# Side-chain changes in a minibinder for UPF0473 protein A6M13_01190

The target, UPF0473 protein A6M13_01190 from Caryophanon: MEEQTFTLQNEVGEDVTCRVVFTFDAEEHSYVLFTVVGDETGQVSALRYILDDNGELSDFADIETDEEWAMVEEVMNTIVSEFSEDQQNFITVTNEQGDDVEFQILHRFQHPETQKDYLFYGDLDDNGMVTEVFASAYASGNNGEVLDLLPIETDDEWAFVEAVLQSLQGEQ

The starting binder, 66 residues long: SLRMPSAKRRERARLERILRRIMRRLEERAREGRESGGKGPQSERVLARLRQQFEDFFQREMEKLN

Computed backbone of the complex, before any changes:
Amino acid sequence: MEEQTFTLQNEVGEDVTCRVVFTFDAEEHSYVLFTVVGDETGQVSALRYILDDNGELSDFADIETDEEWAMVEEVMNTIVSEFSEDQQNFITVTNEQGDDVEFQILHRFQHPETQKDYLFYGDLDDNGMVTEVFASAYASGNNGEVLDLLPIETDDEWAFVEAVLQSLQGEQ
Amino acid sequence: SLRMPSAKRRERARLERILRRIMRRLEERAREGRESGGKGPQSERVLARLRQQFEDFFQREMEKLN
């Protein structure tokens, strides 16, 4: 476990573990962006902090001014949106030569009866046009991330997947 | 046929993509600020500091994956 954490206390004195997302300095204060371990919403929060003598985050304080909040929220939104967009739009796969290749996710869809998840992914040329399309099933995580690509195994699956692809490629 | 790389390699690739996009956004913000006379919510000095701190943060996270 190499994630940086720190502890806050709630109103009844119980320890709440917080996972650091990002830290940054402005001219007068340093800020930590964090999530609360166990909070299923995944909401990112922010506090001021000072490093203690051991280099650990301490002396947490509330963010006070509107100007301060505007800056902190802009940094927070940048991080959250970029991580969310990457999760939604890109995967990395190893090709037959053993090289890691990045692909754009083109479409996600689910079989209406089996609930199995599928995606199309592909490469884009310099003009942003799709040059090659691949299909896979996938295992999804709690936040919609692609945890693993899974084989499309049966003729019925392939027929379903191909029908979806044809409908997306049609001009209708 | 294509396969998913290991979890560490996937996470490293993800971090590299995200850093590139963040750097592009911050440079665009800095250019917009110069063109509008510095009226953005963040000064050029703050944006330069943020770019360095994002670069440092992501490099540290990627080193954990080696």

The site combined an acidic helical face of the target (Glu74 to Asp86) with strands around Phe22 and Thr92. The binder lay across it with an N-terminal loop, an arginine-rich first helix and a second helix bearing several hydrophobic side chains. All structures and binding effects described here came from computer prediction, not laboratory measurement.

Each candidate was made from the running best and compared with it. Changed residues always belong to the binder.

## Phenylalanine in place of Arg14

This change was a heavy loser for predicted binding. Arg14, in the first helix, had packed against target Phe83 and formed a salt bridge with Asp86. Phenylalanine cannot pair with an acid, a possible explanation, although the candidate could not be placed confidently on the target.

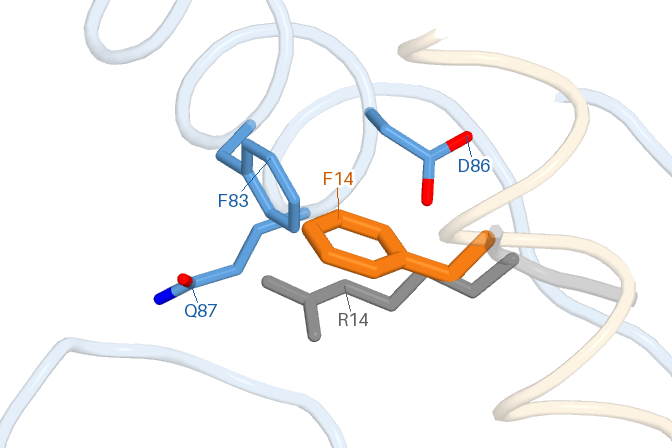
Phenylalanine (orange) in place of Arg14 (gray), overlaid on the earlier pose near target Phe83, Asp86 and Gln87 (blue). Here and below, any dashes link polar atoms that lie close in one sampled model; the text follows the consensus of the predictions, so the two can differ.

## Phenylalanine in place of Arg17

What this change did to predicted binding was weaken it greatly. From the first helix, Arg17 had bridged target Asp86 and Glu102, packed on Phe90 and hydrogen-bonded to Thr92. No reliable pose emerged, but a nonpolar ring could hardly reproduce that mixture of interactions.

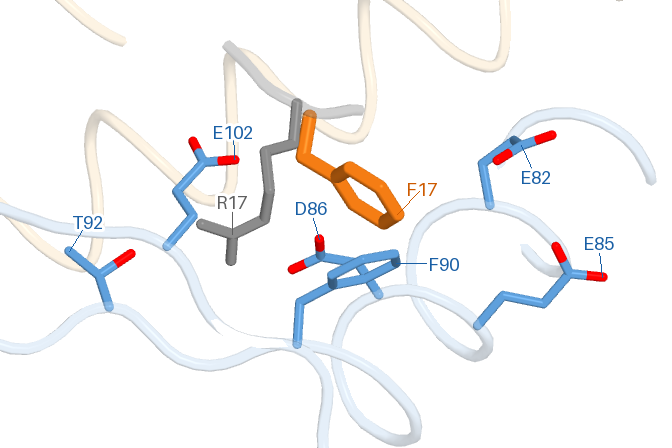
Phenylalanine in place of Arg17, overlaid on the earlier pose near target Asp86, Phe90, Thr92 and Glu102.

## Glutamine in place of Leu2, leucine in place of Phe58

Checked in silico, this pair looked like a downgrade. Leu2, in the N-terminal loop, had nestled against target Val93, Asn95, Phe103 and Tyr121, while Phe58 in the second helix had met Phe83. Either added polarity or lost aromatic surface could have been responsible, and the candidate's placement was uncertain.

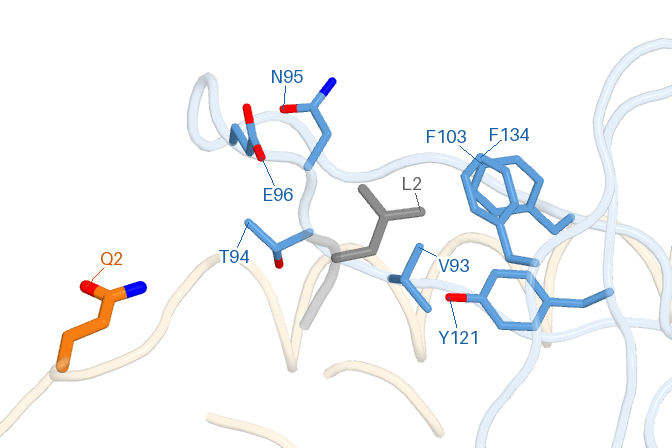
Glutamine in place of Leu2, overlaid on the earlier pose near target Val93, Phe103 and Tyr121.

## Tyrosine in place of Arg21

Versus the running best, this candidate was predicted to bind far worse. Arg21, in the first helix, had formed salt bridges with target Glu82 and Glu85. The model found no convincing pose with tyrosine, which suggested that this acidic patch needed a positive partner.

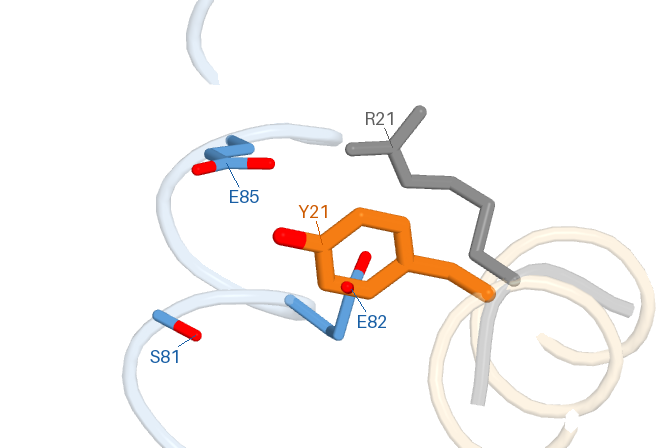
Tyrosine in place of Arg21, overlaid on the earlier pose near target Ser81, Glu82 and Glu85.

## Glutamine in place of Val46

This change made the binder much tighter in the prediction. Val46, in the second helix, had only grazed target Glu27 and Met71, and glutamine merely brushed Ala26. Elsewhere, binder Ile22 gained packing on target Ile79, and binder Leu50 on target Phe22. Glutamine suits a helix better than valine and may have improved the seating, since its own contacts did not explain the gain. The candidate became the running best.

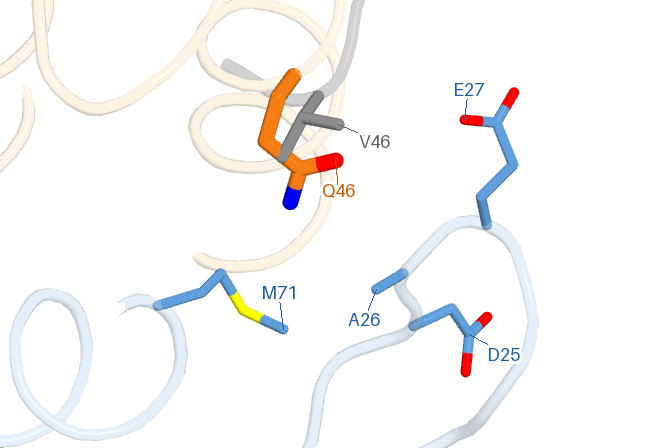
Glutamine in place of Val46, near target Asp25, Ala26, Glu27 and Met71.

## Glutamate in place of Arg17, histidine in place of Phe57

This pair was a decided loser for modelled binding. The pose shifted, leaving Glu17 away from target Asp86 and Glu102 and just within reach of Arg108 and Gln110. In the second helix, His57 kept target Phe22 but lost Val20 and Val21. Charge repulsion at position 17 was a plausible cause, though the changes were not separated.

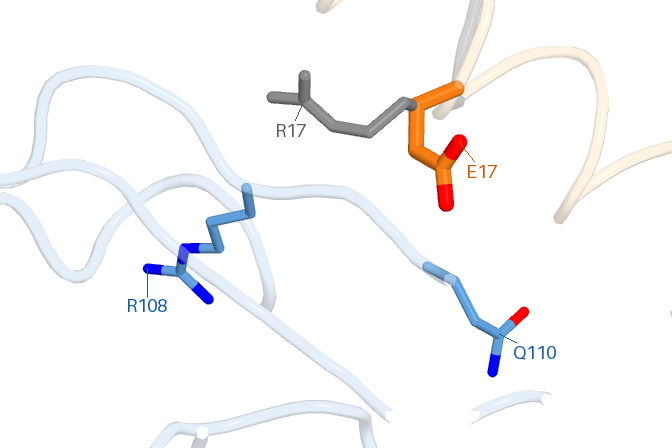
Glutamate in place of Arg17 near target Arg108 and Gln110, with the old binder overlaid on the new pose.

## Lysine in place of Arg25, methionine in place of Gln53

These changes left computed binding about as it was. In the first helix, Lys25 kept the salt bridge to target Glu82 and added Glu85, but gave up Thr78 and Ser81. In the second, Met53 still packed on target Phe24 but lost glutamine's packing and hydrogen bonding with Asp25. The lost contacts were apparently dispensable or compensated, and neither change was kept.

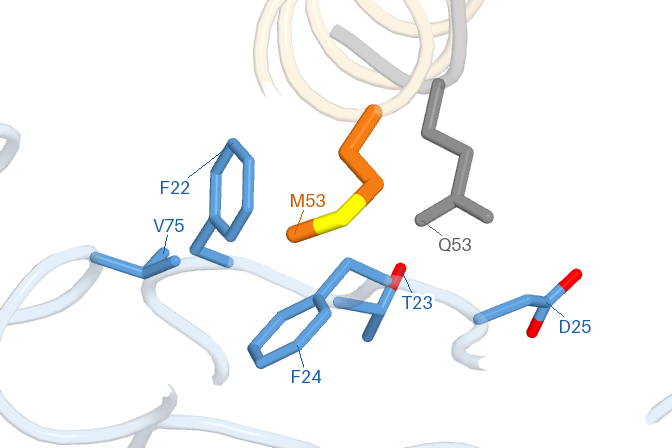
Methionine in place of Gln53, near target Phe22, Phe24 and Asp25.

## Methionine in place of Ile22

In silico, this looked like a severe downgrade. Ile22, in the first helix, had packed on target Thr78, Ile79 and Glu82. Methionine retained these and reached Phe83 as well, so the contacts did not explain the loss. The compact, branched shape of isoleucine may have fitted better than a longer side chain.

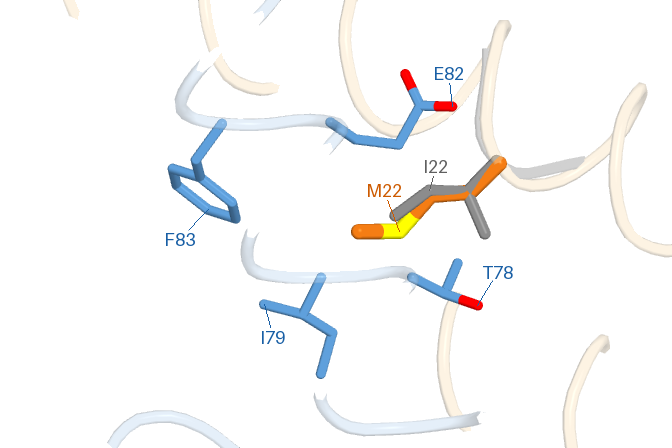
Methionine in place of Ile22, near target Thr78, Ile79, Glu82 and Phe83.

## Glutamine in place of Phe54

Against the running best, this candidate was expected to bind far worse. Phe54, in the second helix, had rested on target Phe22, Val75 and Ile79. A polar amide was probably a poor substitute for a large ring on this hydrophobic patch, and no dependable pose was found.

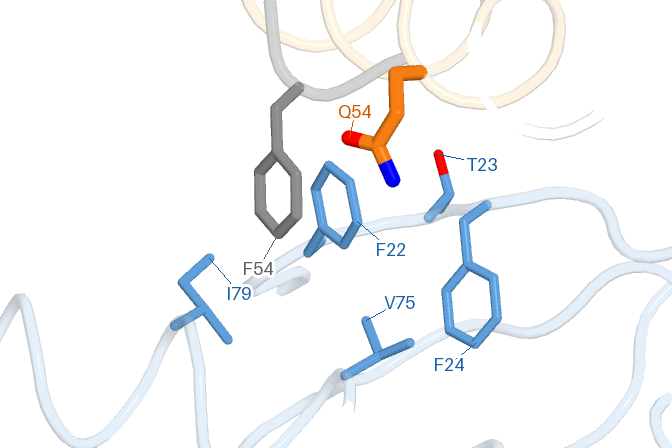
Glutamine in place of Phe54, overlaid on the earlier pose near target Phe22, Val75 and Ile79.

## Lysine in place of Leu50, leucine in place of Phe54

Together these changes made for a much looser predicted binder. Both second-helix positions lost target Val75. Lys50 also lost Phe24, keeping Phe22 and hydrogen-bonding to the Thr23 backbone, while Leu54 kept Phe22 and Ile79. The pose shifted, and binder Arg25 lost its salt bridge to target Glu82. The added charge, the smaller side chain or both may have loosened the hydrophobic packing.

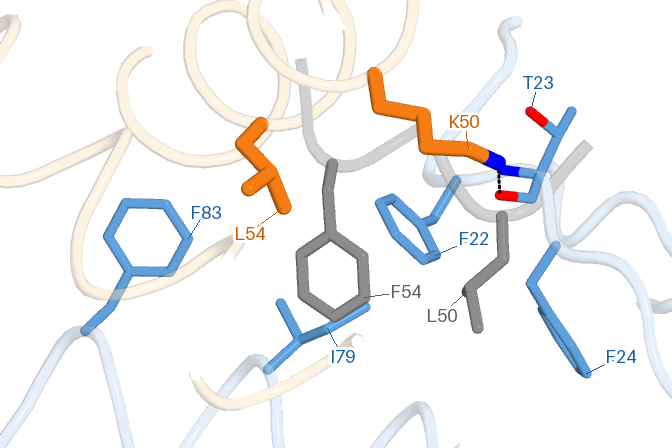
Lysine in place of Leu50 and leucine in place of Phe54 near target Phe22, Phe24 and Ile79, with the old binder overlaid on the new pose.

## Phenylalanine in place of Leu15, tyrosine in place of Ile22

This pair was a big loser for predicted binding. Leu15 had touched target Phe83, and Ile22 had fitted against target Thr78, Ile79 and Glu82. The rings may have crowded the first helix against the target, but with two changes and no trustworthy pose, neither could be singled out.

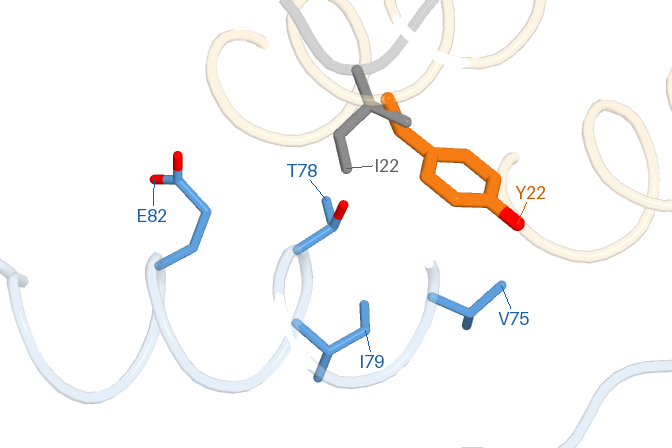
Tyrosine in place of Ile22, near target Val75, Thr78, Ile79 and Glu82.

## Leucine in place of Gln42

What this change did to modelled binding was strengthen it. Gln42, in the loop between the helices, had packed on target Glu74. Leucine kept that contact and added Met71, a natural hydrophobic partner and a likely source of the gain. Nearby, binder Pro41 reached target Glu74 and binder Gln46 hydrogen-bonded to the target's Asp25 backbone, though binder Leu50 lost target Phe22. The candidate became the running best.

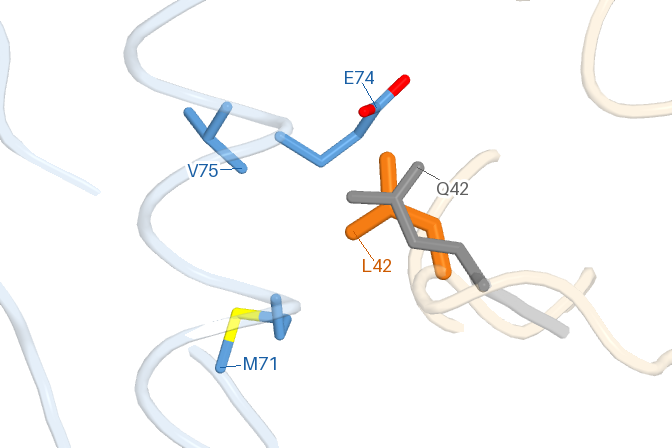
Leucine in place of Gln42, near target Met71, Glu74 and Val75.

## Lysine in place of Arg9

In silico, this looked like a wash. Arg9, early in the first helix, had formed a salt bridge with target Asp100, which lysine only skimmed. That bridge evidently contributed little, and the change was not kept.

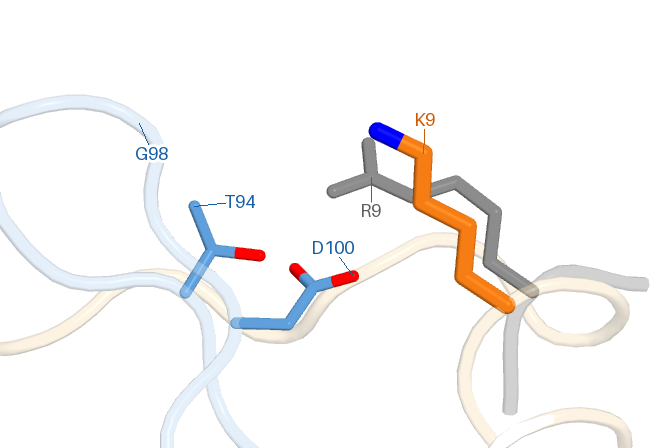
Lysine in place of Arg9, near target Thr94, Gly98 and Asp100.

## Proline in place of Ala7, valine in place of Gly33

Versus the running best, this candidate was predicted to bind better. Neither first-helix position made steady contact with the target, before or after. Elsewhere, binder Leu26, Pro41 and Leu50 gained packing on target Thr78, Met71 and Phe22, respectively, while binder Arg25 and Gln46 lost hydrogen bonds. Both changes restrict backbone motion and may have steadied the binder, but neither could be credited alone. Both were carried forward.

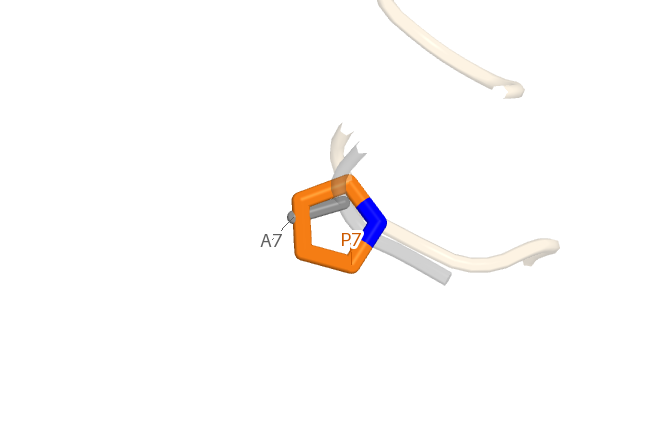
Proline in place of Ala7, with no target residue close enough to draw.

## Phenylalanine in place of Arg17, methionine in place of Leu50

These changes made the binder far looser by prediction, and its position on the target became uncertain. They removed Arg17's link to target Asp86 and Glu102 and altered Leu50, which had packed on target Phe22, Phe24 and Val75. Phe17 alone had already been very damaging in the starting design, so little could be concluded about methionine.

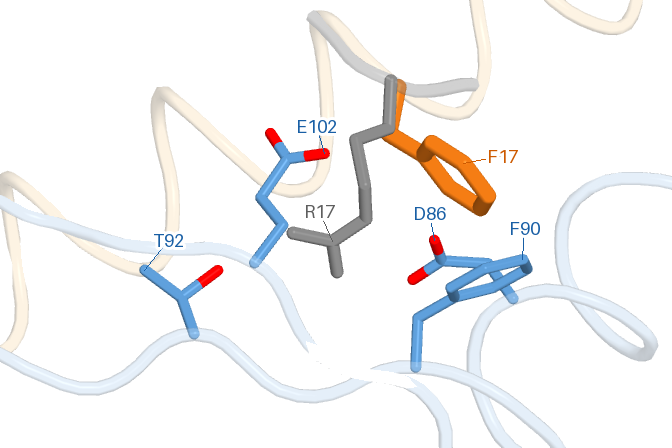
Phenylalanine in place of Arg17, overlaid on the earlier pose near target Asp86, Phe90, Thr92 and Glu102.

## Proline in place of Phe57

This change was a loser for computed binding. Phe57 had packed on target Val21 and Phe22, whereas proline scarcely reached Phe22. Binder Phe54 also lost target Val75, and binder Ile22 lost target Ile79. Removing the ring probably cost packing, and proline may also have distorted the second helix.

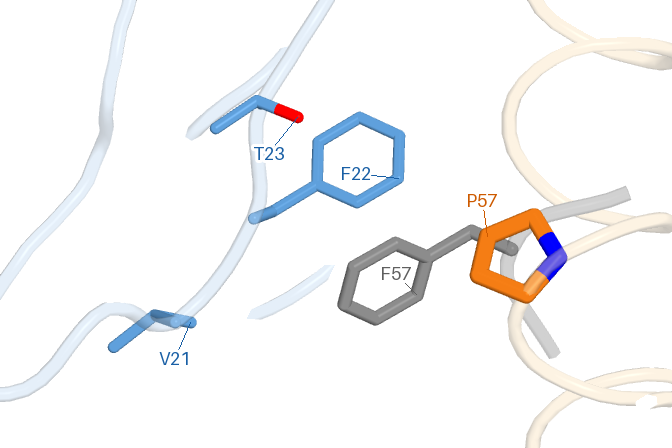
Proline in place of Phe57, near target Val21, Phe22 and Thr23.

## Glutamine in place of Glu32, lysine in place of Arg51

These changes left predicted binding essentially as it was. Neither position 32 in the first helix nor 51 in the second made lasting contact with the target, before or after. Binder Leu26 lost target Thr78 at no evident cost, and the pair was not kept.

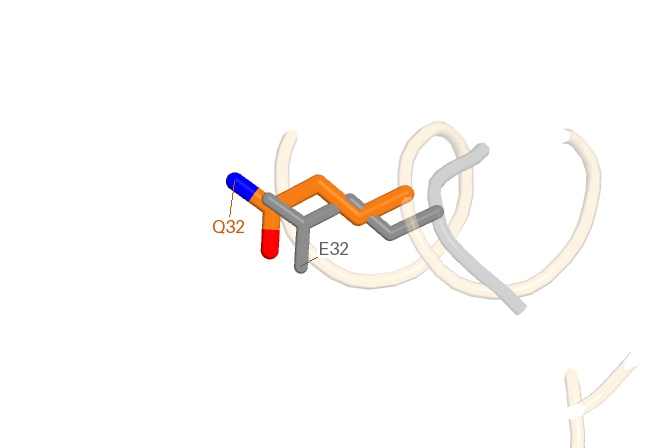
Glutamine in place of Glu32, with no target residue close enough to draw.

## Lysine in place of Arg51

Checked alone in silico, this change looked like a wash. It preserved the charge at a position without steady target contact, which probably explained the tolerance. Binder Arg21 and Leu26 lost packing on target Glu82 and Thr78, respectively, and the running best stood.

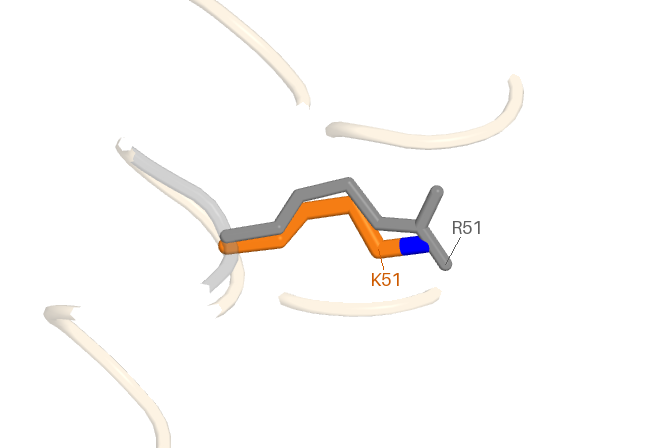
Lysine in place of Arg51, with no target residue close enough to draw.

## Lysine in place of Arg17

Versus the running best, this candidate was predicted to bind far worse. Lysine preserved the salt bridges to target Asp86 and Glu102, but lost the packing on Phe90 and Glu102 and the hydrogen bond to Thr92. Binder Pro5 and Ala13 also lost target Thr92. Charge alone therefore seemed insufficient: arginine's flat guanidinium group can stack and donate hydrogen bonds in several directions at once.

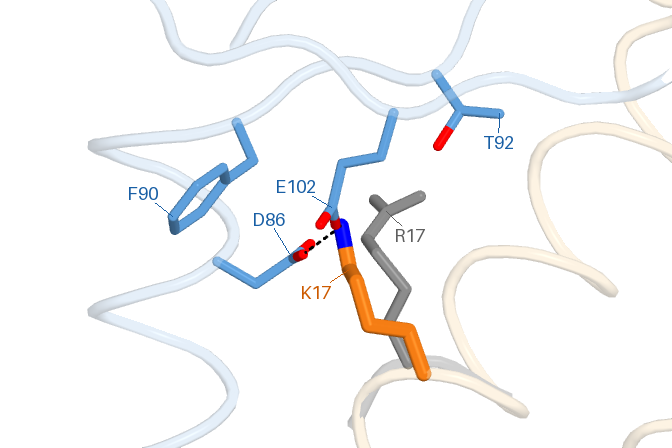
Lysine in place of Arg17, near target Asp86, Phe90, Thr92 and Glu102.

## The best design and what the target wants

The best design carried proline in place of Ala7, valine in place of Gly33, leucine in place of Gln42 and glutamine in place of Val46. It was predicted to bind far better than the starting design, with a confidently modelled interface.

Its sequence: SLRMPSPKRRERARLERILRRIMRRLEERAREVRESGGKGPLSERQLARLRQQFEDFFQREMEKLN

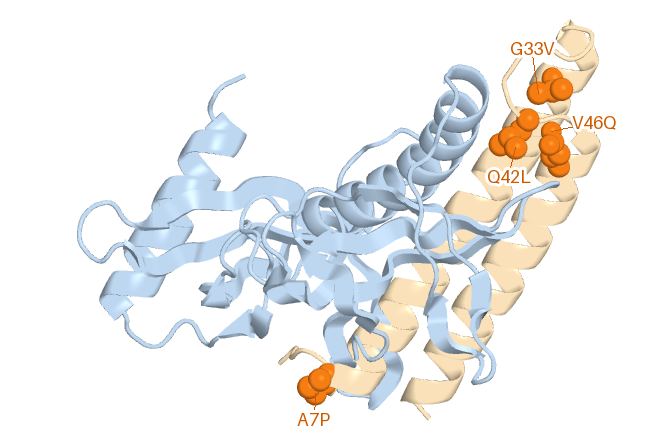
The whole final complex, with the target pale blue, the binder pale orange and the changed side chains as orange spheres.

Along the binder's first helix, the predictions favored arginine specifically at position 17, where target Asp86, Phe90, Thr92 and Glu102 met. They also favored arginine over an aromatic ring at 14, beside target Phe83, and at 21, facing target Glu82 and Glu85. Position 22 did best with compact isoleucine against target Thr78 and Ile79.

On the target's hydrophobic patch around Phe22, Val75 and Ile79, they favored phenylalanine at binder positions 54 and 57, and leucine at 42 beside target Met71. Support for Leu2, Leu15, Leu50 and Phe58 came only from paired changes. Glutamine at 46 and the Pro7 and Val33 pair seemed to help indirectly, while positions 9 and 51 tolerated lysine.

The predictions argued against aromatic replacements for the central arginines, even lysine at 17, longer side chains at 22, a polar residue at 54 and proline at 57.